Client: What is the target, and where does the binder sit on it?

Consultant: It is a thiol-disulfide isomerase/thioredoxin from Micromonosporaceae, possibly a single domain of the protein. The site takes in an exposed strand, the largely nonpolar face of the C-terminal helix and a neighboring patch of leucines.

Client: Here is the target sequence: MADSVVGEGLDRALLERLGVEPGRVTLLQFSTAFCAPCRAVRRISAEVAALLPEVRHVEVDAESHLDEVRALEIGRTPTLLILDAGGRVTRRATGVPTKPQLIAALAGLLAA

And this is the starting design, a 91-residue minibinder: DEEIDWDEAIKNIPLILRFIRRSVRKRIRRLKRKGELTKESLKEAKERFYKLFGAFPEFIKKYYGLKTDDELYKFGDKIFDEIVKEVLRSN

Folding the sequences together gives this model.
Amino acid sequence: MADSVVGEGLDRALLERLGVEPGRVTLLQFSTAFCAPCRAVRRISAEVAALLPEVRHVEVDAESHLDEVRALEIGRTPTLLILDAGGRVTRRATGVPTKPQLIAALAGLLAA
Amino acid sequence: DEEIDWDEAIKNIPLILRFIRRSVRKRIRRLKRKGELTKESLKEAKERFYKLFGAFPEFIKKYYGLKTDDELYKFGDKIFDEIVKEVLRSN
């Protein structure tokens, strides 16, 4: 049994349960089944991540992760969180961005 | 954390272009380091550059006073060529 991380603990353990690995920027998407806007965010996020090797897309089924949804204050789907390489949530949004909007948001985070 | 303002994010074209340059430069440097820099891999890198750069055609044209798509592609080609030259000249 691996020990829980202490000190930075809750956020790290929570991110591990969501499949988020440190070292890259993560587009963390919360979705539900039968959600057309969720499919749009998935497609756009995957396209952008494929173009940017420093960016990963991780999609989480909100109904299977209710504790994490509560901890991160996810109120609706789709919700997209942008996590830095250290796993800290830096930005969030609901709704469906366009591809240029998503690239621009990442530029503001990563070029700063 | 802060909620994303999608409309505000897209306004800073110089920042977006700096980001794109950095991302593409890293890709080309990685290819060179691995001995994988070929005419084919450079063509693929240019295609990826344009998938990023080409997402902003009207914003870039407006910001830089470019009138036509031909001018836009010349501008983009110049950027990509500068990145390749930079990587090939560095050790």

How do they fit together?

Consultant: All the structures and binding outcomes here are computational predictions, and none has been measured. The binder's N-terminal loop runs along target V89 to A93. Its first two helices cover the target helix from P100 to A111, and its third reaches target L51, L52 and P100. Each variant is compared with the parent, meaning the best design so far.

Client: What does E3D+A55T do?

Consultant: It is expected to reduce affinity. Binder position 3 only grazes the target strand with either acid. T55 adds target K99 and I103 to the alanine's contact with P100, so the loss is not obvious from the contacts. A polar, branched threonine may sit poorly in the binder's helix, but the two mutations can't be separated.

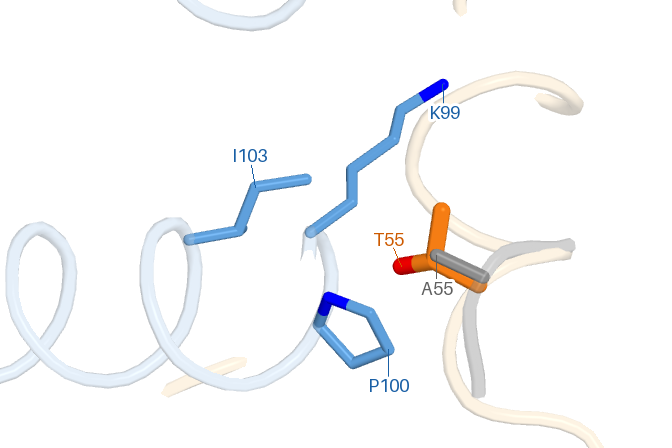
A55T beside target K99, P100 and I103, with the old side chain gray, the new one orange and target residues blue. Only one of the repeated predictions is pictured each time, with dashes for its possible hydrogen bonds; the text counts only contacts that most of the models share.

Client: And F19W?

Consultant: A large reduction in affinity is expected. Binder F19 lies against target L52, L106, A107, L110 and A111. Tryptophan keeps most of these but loses L106, while binder L15 slips off A107 and binder E2 loses a backbone hydrogen bond to T90. The double ring is probably too bulky for this nonpolar hollow.

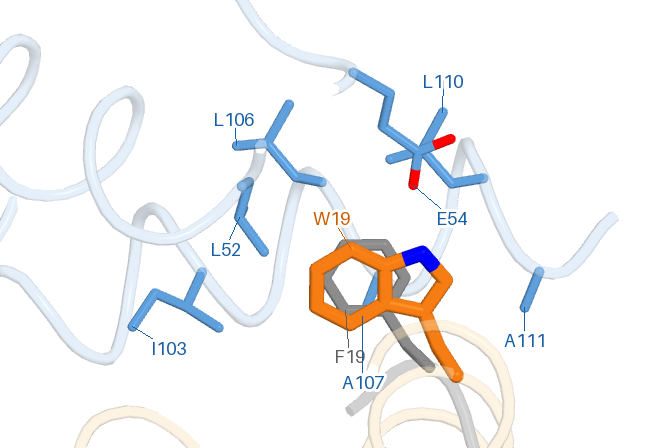
F19W among target L52, I103, L106, A107, L110 and A111.

Client: How does D1Y fare?

Consultant: This mutation is expected to reduce affinity. Binder D1 forms a salt bridge with target R92. Tyrosine gives that up, though it still rests on V89, T90 and R92, adds R91 and makes a backbone hydrogen bond to target D3. Extra contact at a flexible chain end apparently buys little.

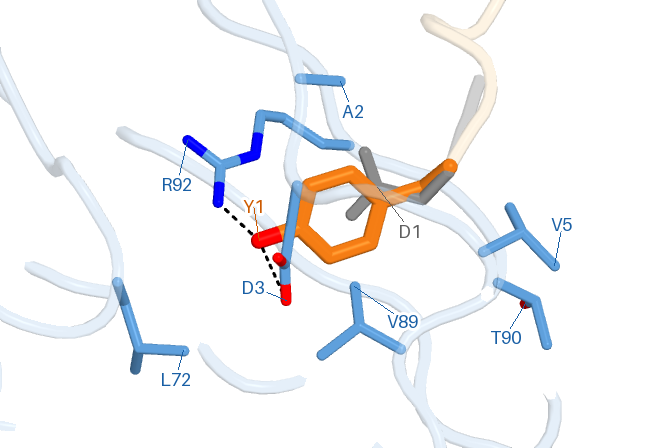
D1Y near target D3, V89, T90 and R92.

Client: What about D1N+E2N+S23L+A55L?

Consultant: Together they are expected to enhance affinity, and this variant becomes the parent. Binder N1 has no stable contact, so the salt bridge to target R92 is dispensable here. N2 keeps the backbone pairing with R92, though not with T90. Binder L23 just brushes target L52, and L55 covers K99 as well as P100. Leucine suits both a helix and a proline's nonpolar ring, but no single mutation can take the credit.

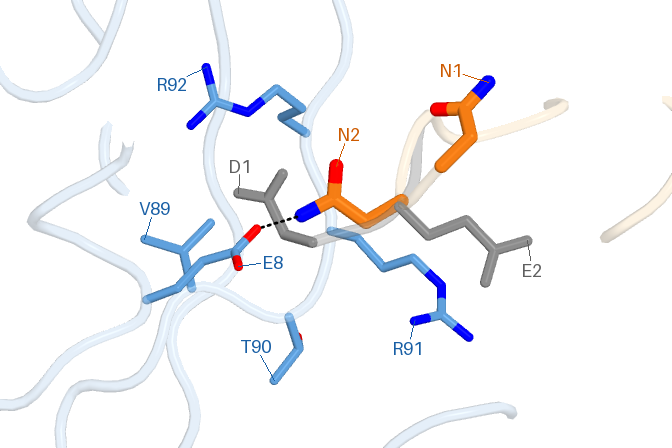
D1N and E2N beside target V89, T90, R91 and R92.

Client: What happens with L15I+R48I+L55M+F56I?

Consultant: Affinity is expected to fall sharply. Binder L15 touches target A107, G108 and A111, whereas isoleucine reaches only A107. I56 keeps target P100 but loses I103, which M55 picks up, and binder position 48 goes from marginal contact to nothing lasting. Thinner coverage of the target helix may be the cost, though the blame can't be assigned among these mutations.

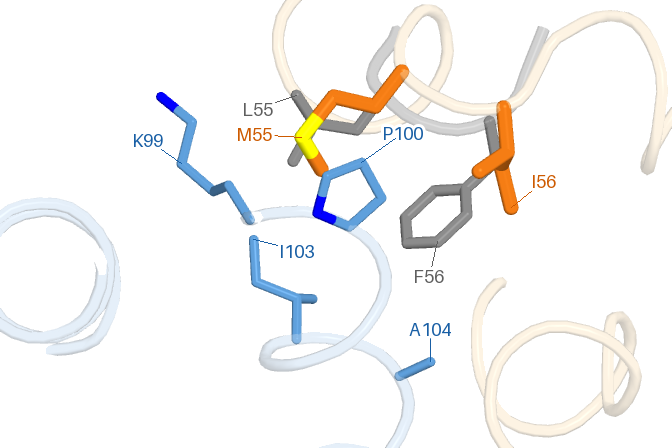
L55M and F56I against target K99, P100, I103 and A104.

Client: And A9I+F56Y?

Consultant: The pair is expected to enhance affinity and is carried forward. Binder I9 puts more nonpolar surface over the same target residues, A104 and A105. Y56 leaves I103 but stays on P100 and gains a hydrogen bond to its backbone, plausibly through the new hydroxyl. Binder W6 also gains hydrogen bonds with target T94 and Q101. Either mutation, or both, could be responsible.

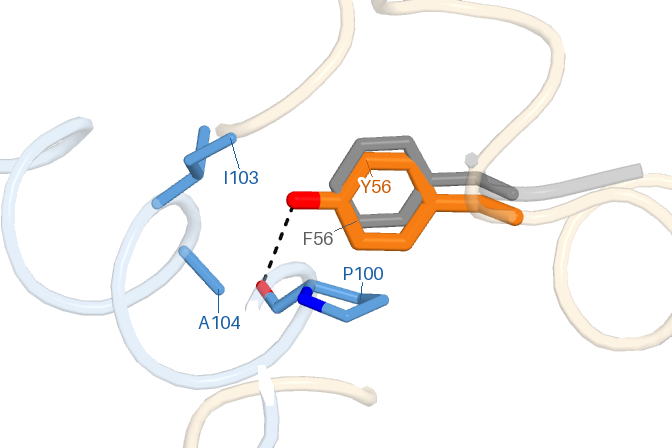
F56Y beside target P100, I103 and A104.

Client: What does E3W do to that parent?

Consultant: It is expected to reduce affinity greatly. Binder E3 hardly meets target R92, while tryptophan settles among L80, I82, R91, A93, P97, Q101 and L102. However, the binder shifts, and its N2 loses the backbone pairing with R92. Binder I4 and W6 already cover much of that surface in the parent, so the new ring probably competes with them.

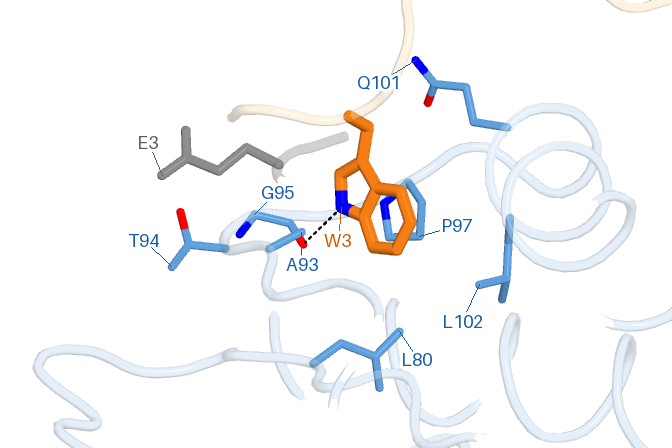
E3W with target L80, A93, P97, Q101 and L102, the old binder laid onto the new pose.

Client: How about L15Y+I16K?

Consultant: Here the expected loss of affinity is large. In the parent, binder L15 lies on target A107 and G108, and binder I16 on A104. The variant has no reliably predicted placement, so its contacts can't be read. A big ring and a charge may both be awkward against such small, nonpolar residues.

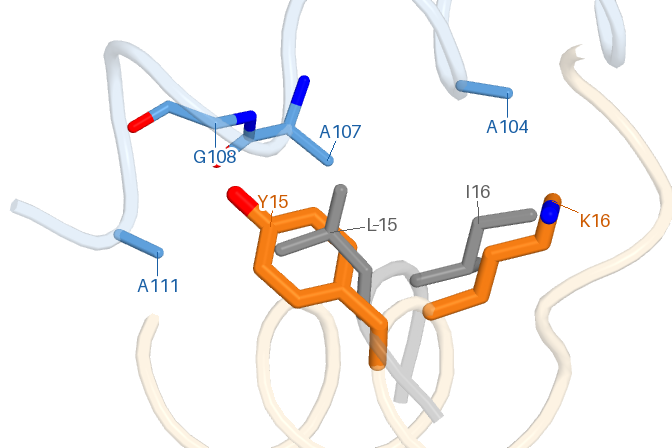
L15Y and I16K with target A104, A107, G108 and A111.

Client: And F19M?

Consultant: Methionine is expected to enhance affinity, giving a new parent. It loses the phenylalanine's contact with target L52 but keeps I103, A107, L110 and A111. Elsewhere, binder R18 meets A111 and binder Y56 gains a hydrogen bond to the backbone of A104. Taken with the tryptophan result, this suggests that a slim, flexible side chain lets the surrounding helices seat better.

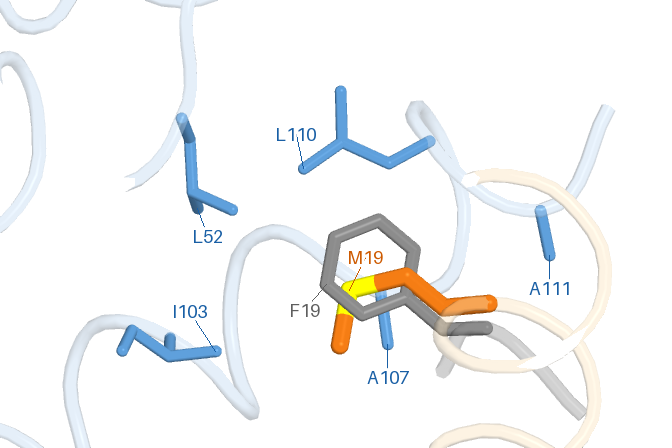
F19M among target L52, I103, A107, L110 and A111.

Client: What comes of K51I?

Consultant: Affinity is expected to stay about the same, so the parent stands. Binder residue 51 rests on target L51 either way. The hydrocarbon stem of lysine probably already supplies what that leucine needs.

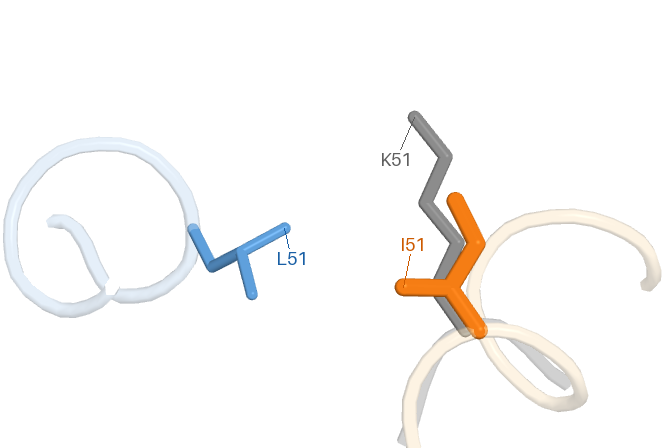
K51I next to target L51.

Client: And L15V+K26R?

Consultant: No real change in affinity is expected, and neither mutation is kept. Binder V15 holds target A107 but no longer reaches G108, and R26 preserves the lysine's salt bridge with target E54. A smaller branched residue seems tolerable at 15, which cautions against blaming L15I alone for the earlier loss.

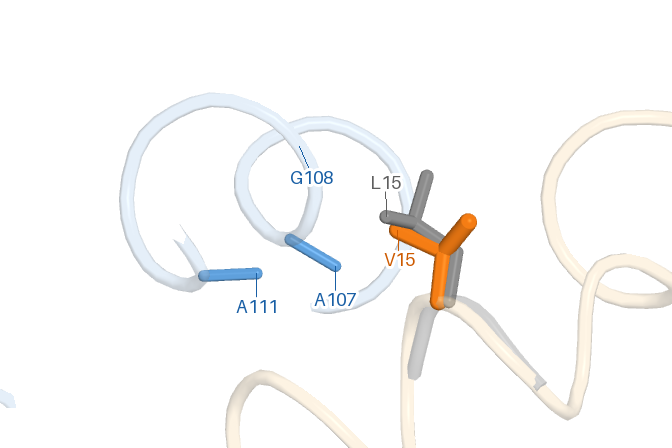
L15V facing target A107, G108 and A111.

Client: What about I10M+L52M in the binder?

Consultant: That variant is expected to match the parent in affinity and is set aside. M10 keeps target P100 and Q101 but loses A104, while M52 keeps target L51 and loses target L52. Binder I9 gains Q101, and binder R48 hydrogen-bonds to the backbone of target L51. These small gains and losses may cancel.

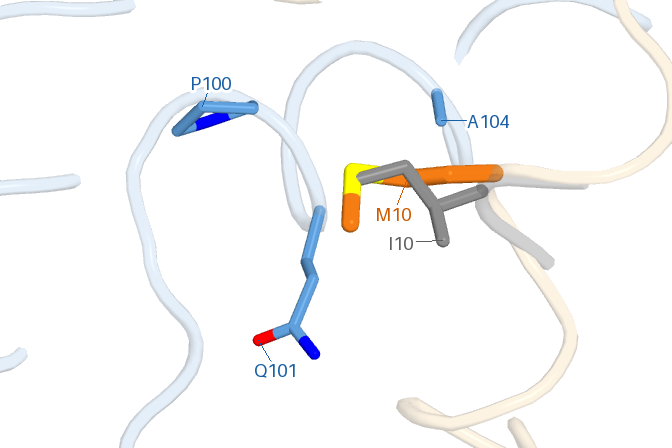
I10M beside target P100, Q101 and A104.

Client: How does I4Q+I9Y+M19I+L55I do?

Consultant: It is expected to reduce affinity substantially. Binder I4 packs against target I82, R91, R92, A93 and A105 and pairs with the backbone of R92. Glutamine holds none of this, and binder N2 comes off the strand too. I19 loses target I103, while Y9 gains a hydrogen bond to R91 and I55 adds K99. Detachment from the strand is a likely cause, though I4Q isn't isolated.

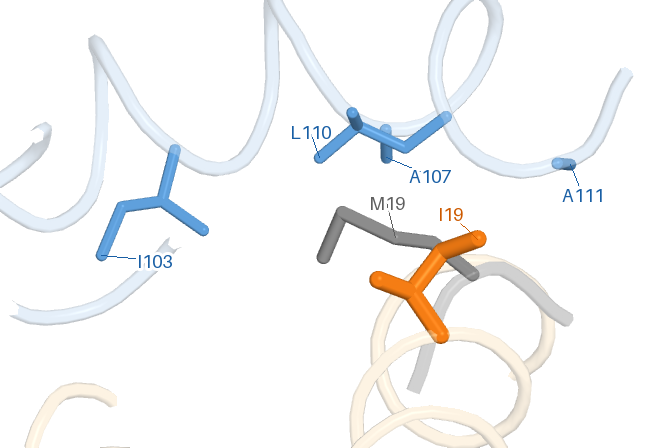
M19I among target I103, A107, L110 and A111.

Client: And W6Y?

Consultant: Reduced affinity is the expectation. Binder W6 spans target A93, P97, Q101, L102 and A105, with hydrogen bonds to Q101 and the backbone of T94. Tyrosine finds no lasting contact, the binder shifts, and its N2 and I4 both lose their pairing with R92. A new salt bridge from binder E8 to target R91 doesn't make up for it. The larger ring seems to anchor this end of the binder.

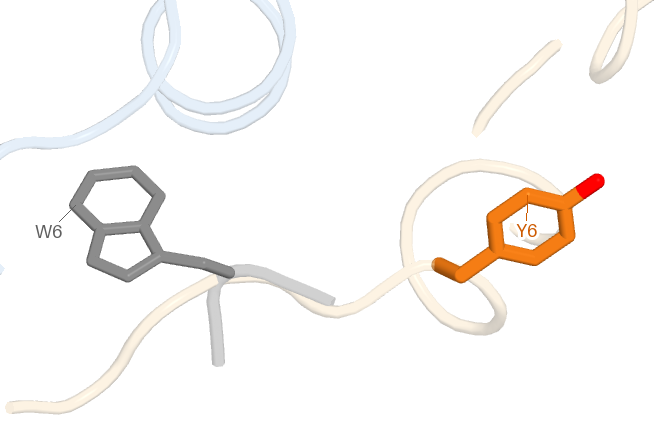
W6Y with the old binder laid onto the new pose and no target residue near enough to be drawn.

Client: What does E3Y+R48S give?

Consultant: The expected affinity is essentially unchanged, so the parent stays. Binder Y3 leans on target R92, and S48 drops the arginine's faint contact with target L51. Unlike tryptophan, this ring stays out of the area held by binder I4 and W6, which may be why it is tolerated.

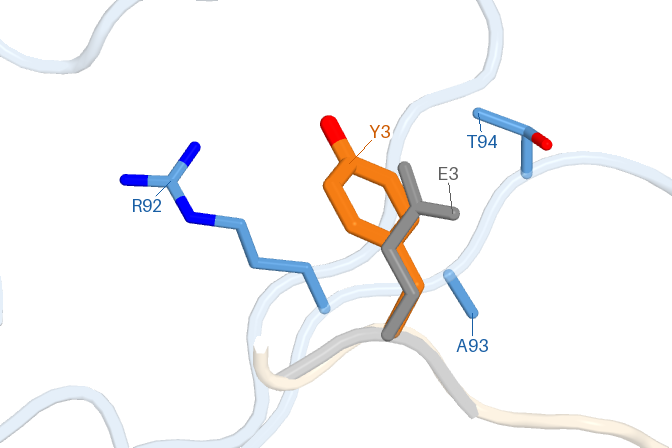
E3Y near target R92, A93 and T94.

Client: And K26F?

Consultant: It is expected to leave affinity about level, and is not adopted. Binder K26 loses its salt bridge with target E54, and phenylalanine makes no persistent contact in its place. That charge pair probably contributes little, as is common where water can reach it.

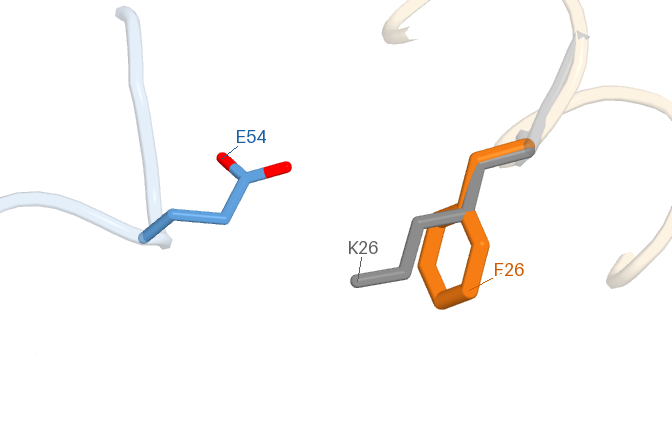
K26F near target E54.

Client: What about I10L?

Consultant: Neither enhanced nor reduced affinity is expected, and the parent is retained. Like methionine, leucine keeps target P100 and Q101 and lets go of A104, while binder I9 gains Q101. The position seems to accept several medium-sized nonpolar side chains.

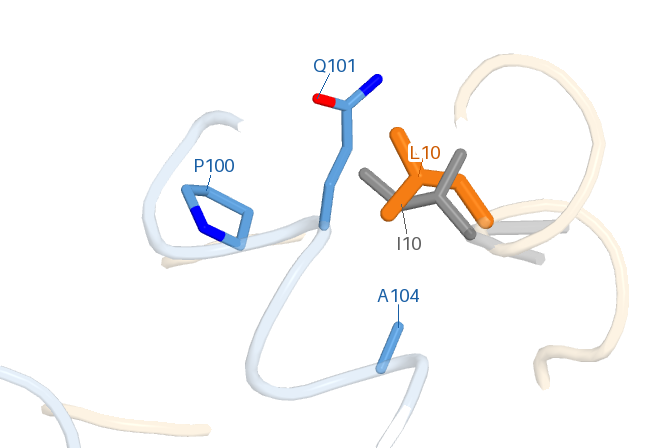
I10L beside target P100, Q101 and A104.

Client: Which design comes out best overall?

Consultant: The one carrying D1N+E2N+A9I+F19M+S23L+A55L+F56Y. It is expected to enhance affinity greatly over the start, and its interface is predicted with confidence.

Its sequence is: NNEIDWDEIIKNIPLILRMIRRLVRKRIRRLKRKGELTKESLKEAKERFYKLFGLYPEFIKKYYGLKTDDELYKFGDKIFDEIVKEVLRSN

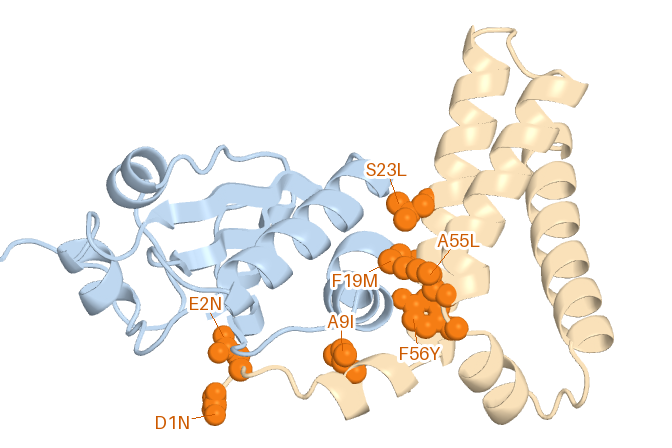
The whole final complex, with the target pale blue, the binder pale orange and the side chains that differ from the start as orange spheres.

Client: So what does this target want from a binder?

Consultant: The predictions favor backbone pairing with target R92 through binder positions 2 and 4, with a nonpolar residue such as isoleucine at 4 and tryptophan at 6 filling the space between the target's strand and helix. Along that helix they favor aliphatic side chains at binder 9, 10, 15 and 16, over target P100 to G108, and flexible methionine at 19 against I103, A107, L110 and A111. Near target P100, the favored design has leucine at 55 and a hydrogen-bonding tyrosine at 56, although both arrived with other mutations.

Binder positions 26, 48 and 51 look forgiving. The predictions argue against tryptophan at 3 or 19, tyrosine at 1 or 6, and combinations that put a polar residue at 4 or bulk and charge at 15 and 16. Above all, they disfavor new contacts that come at the price of pulling the binder off the target strand.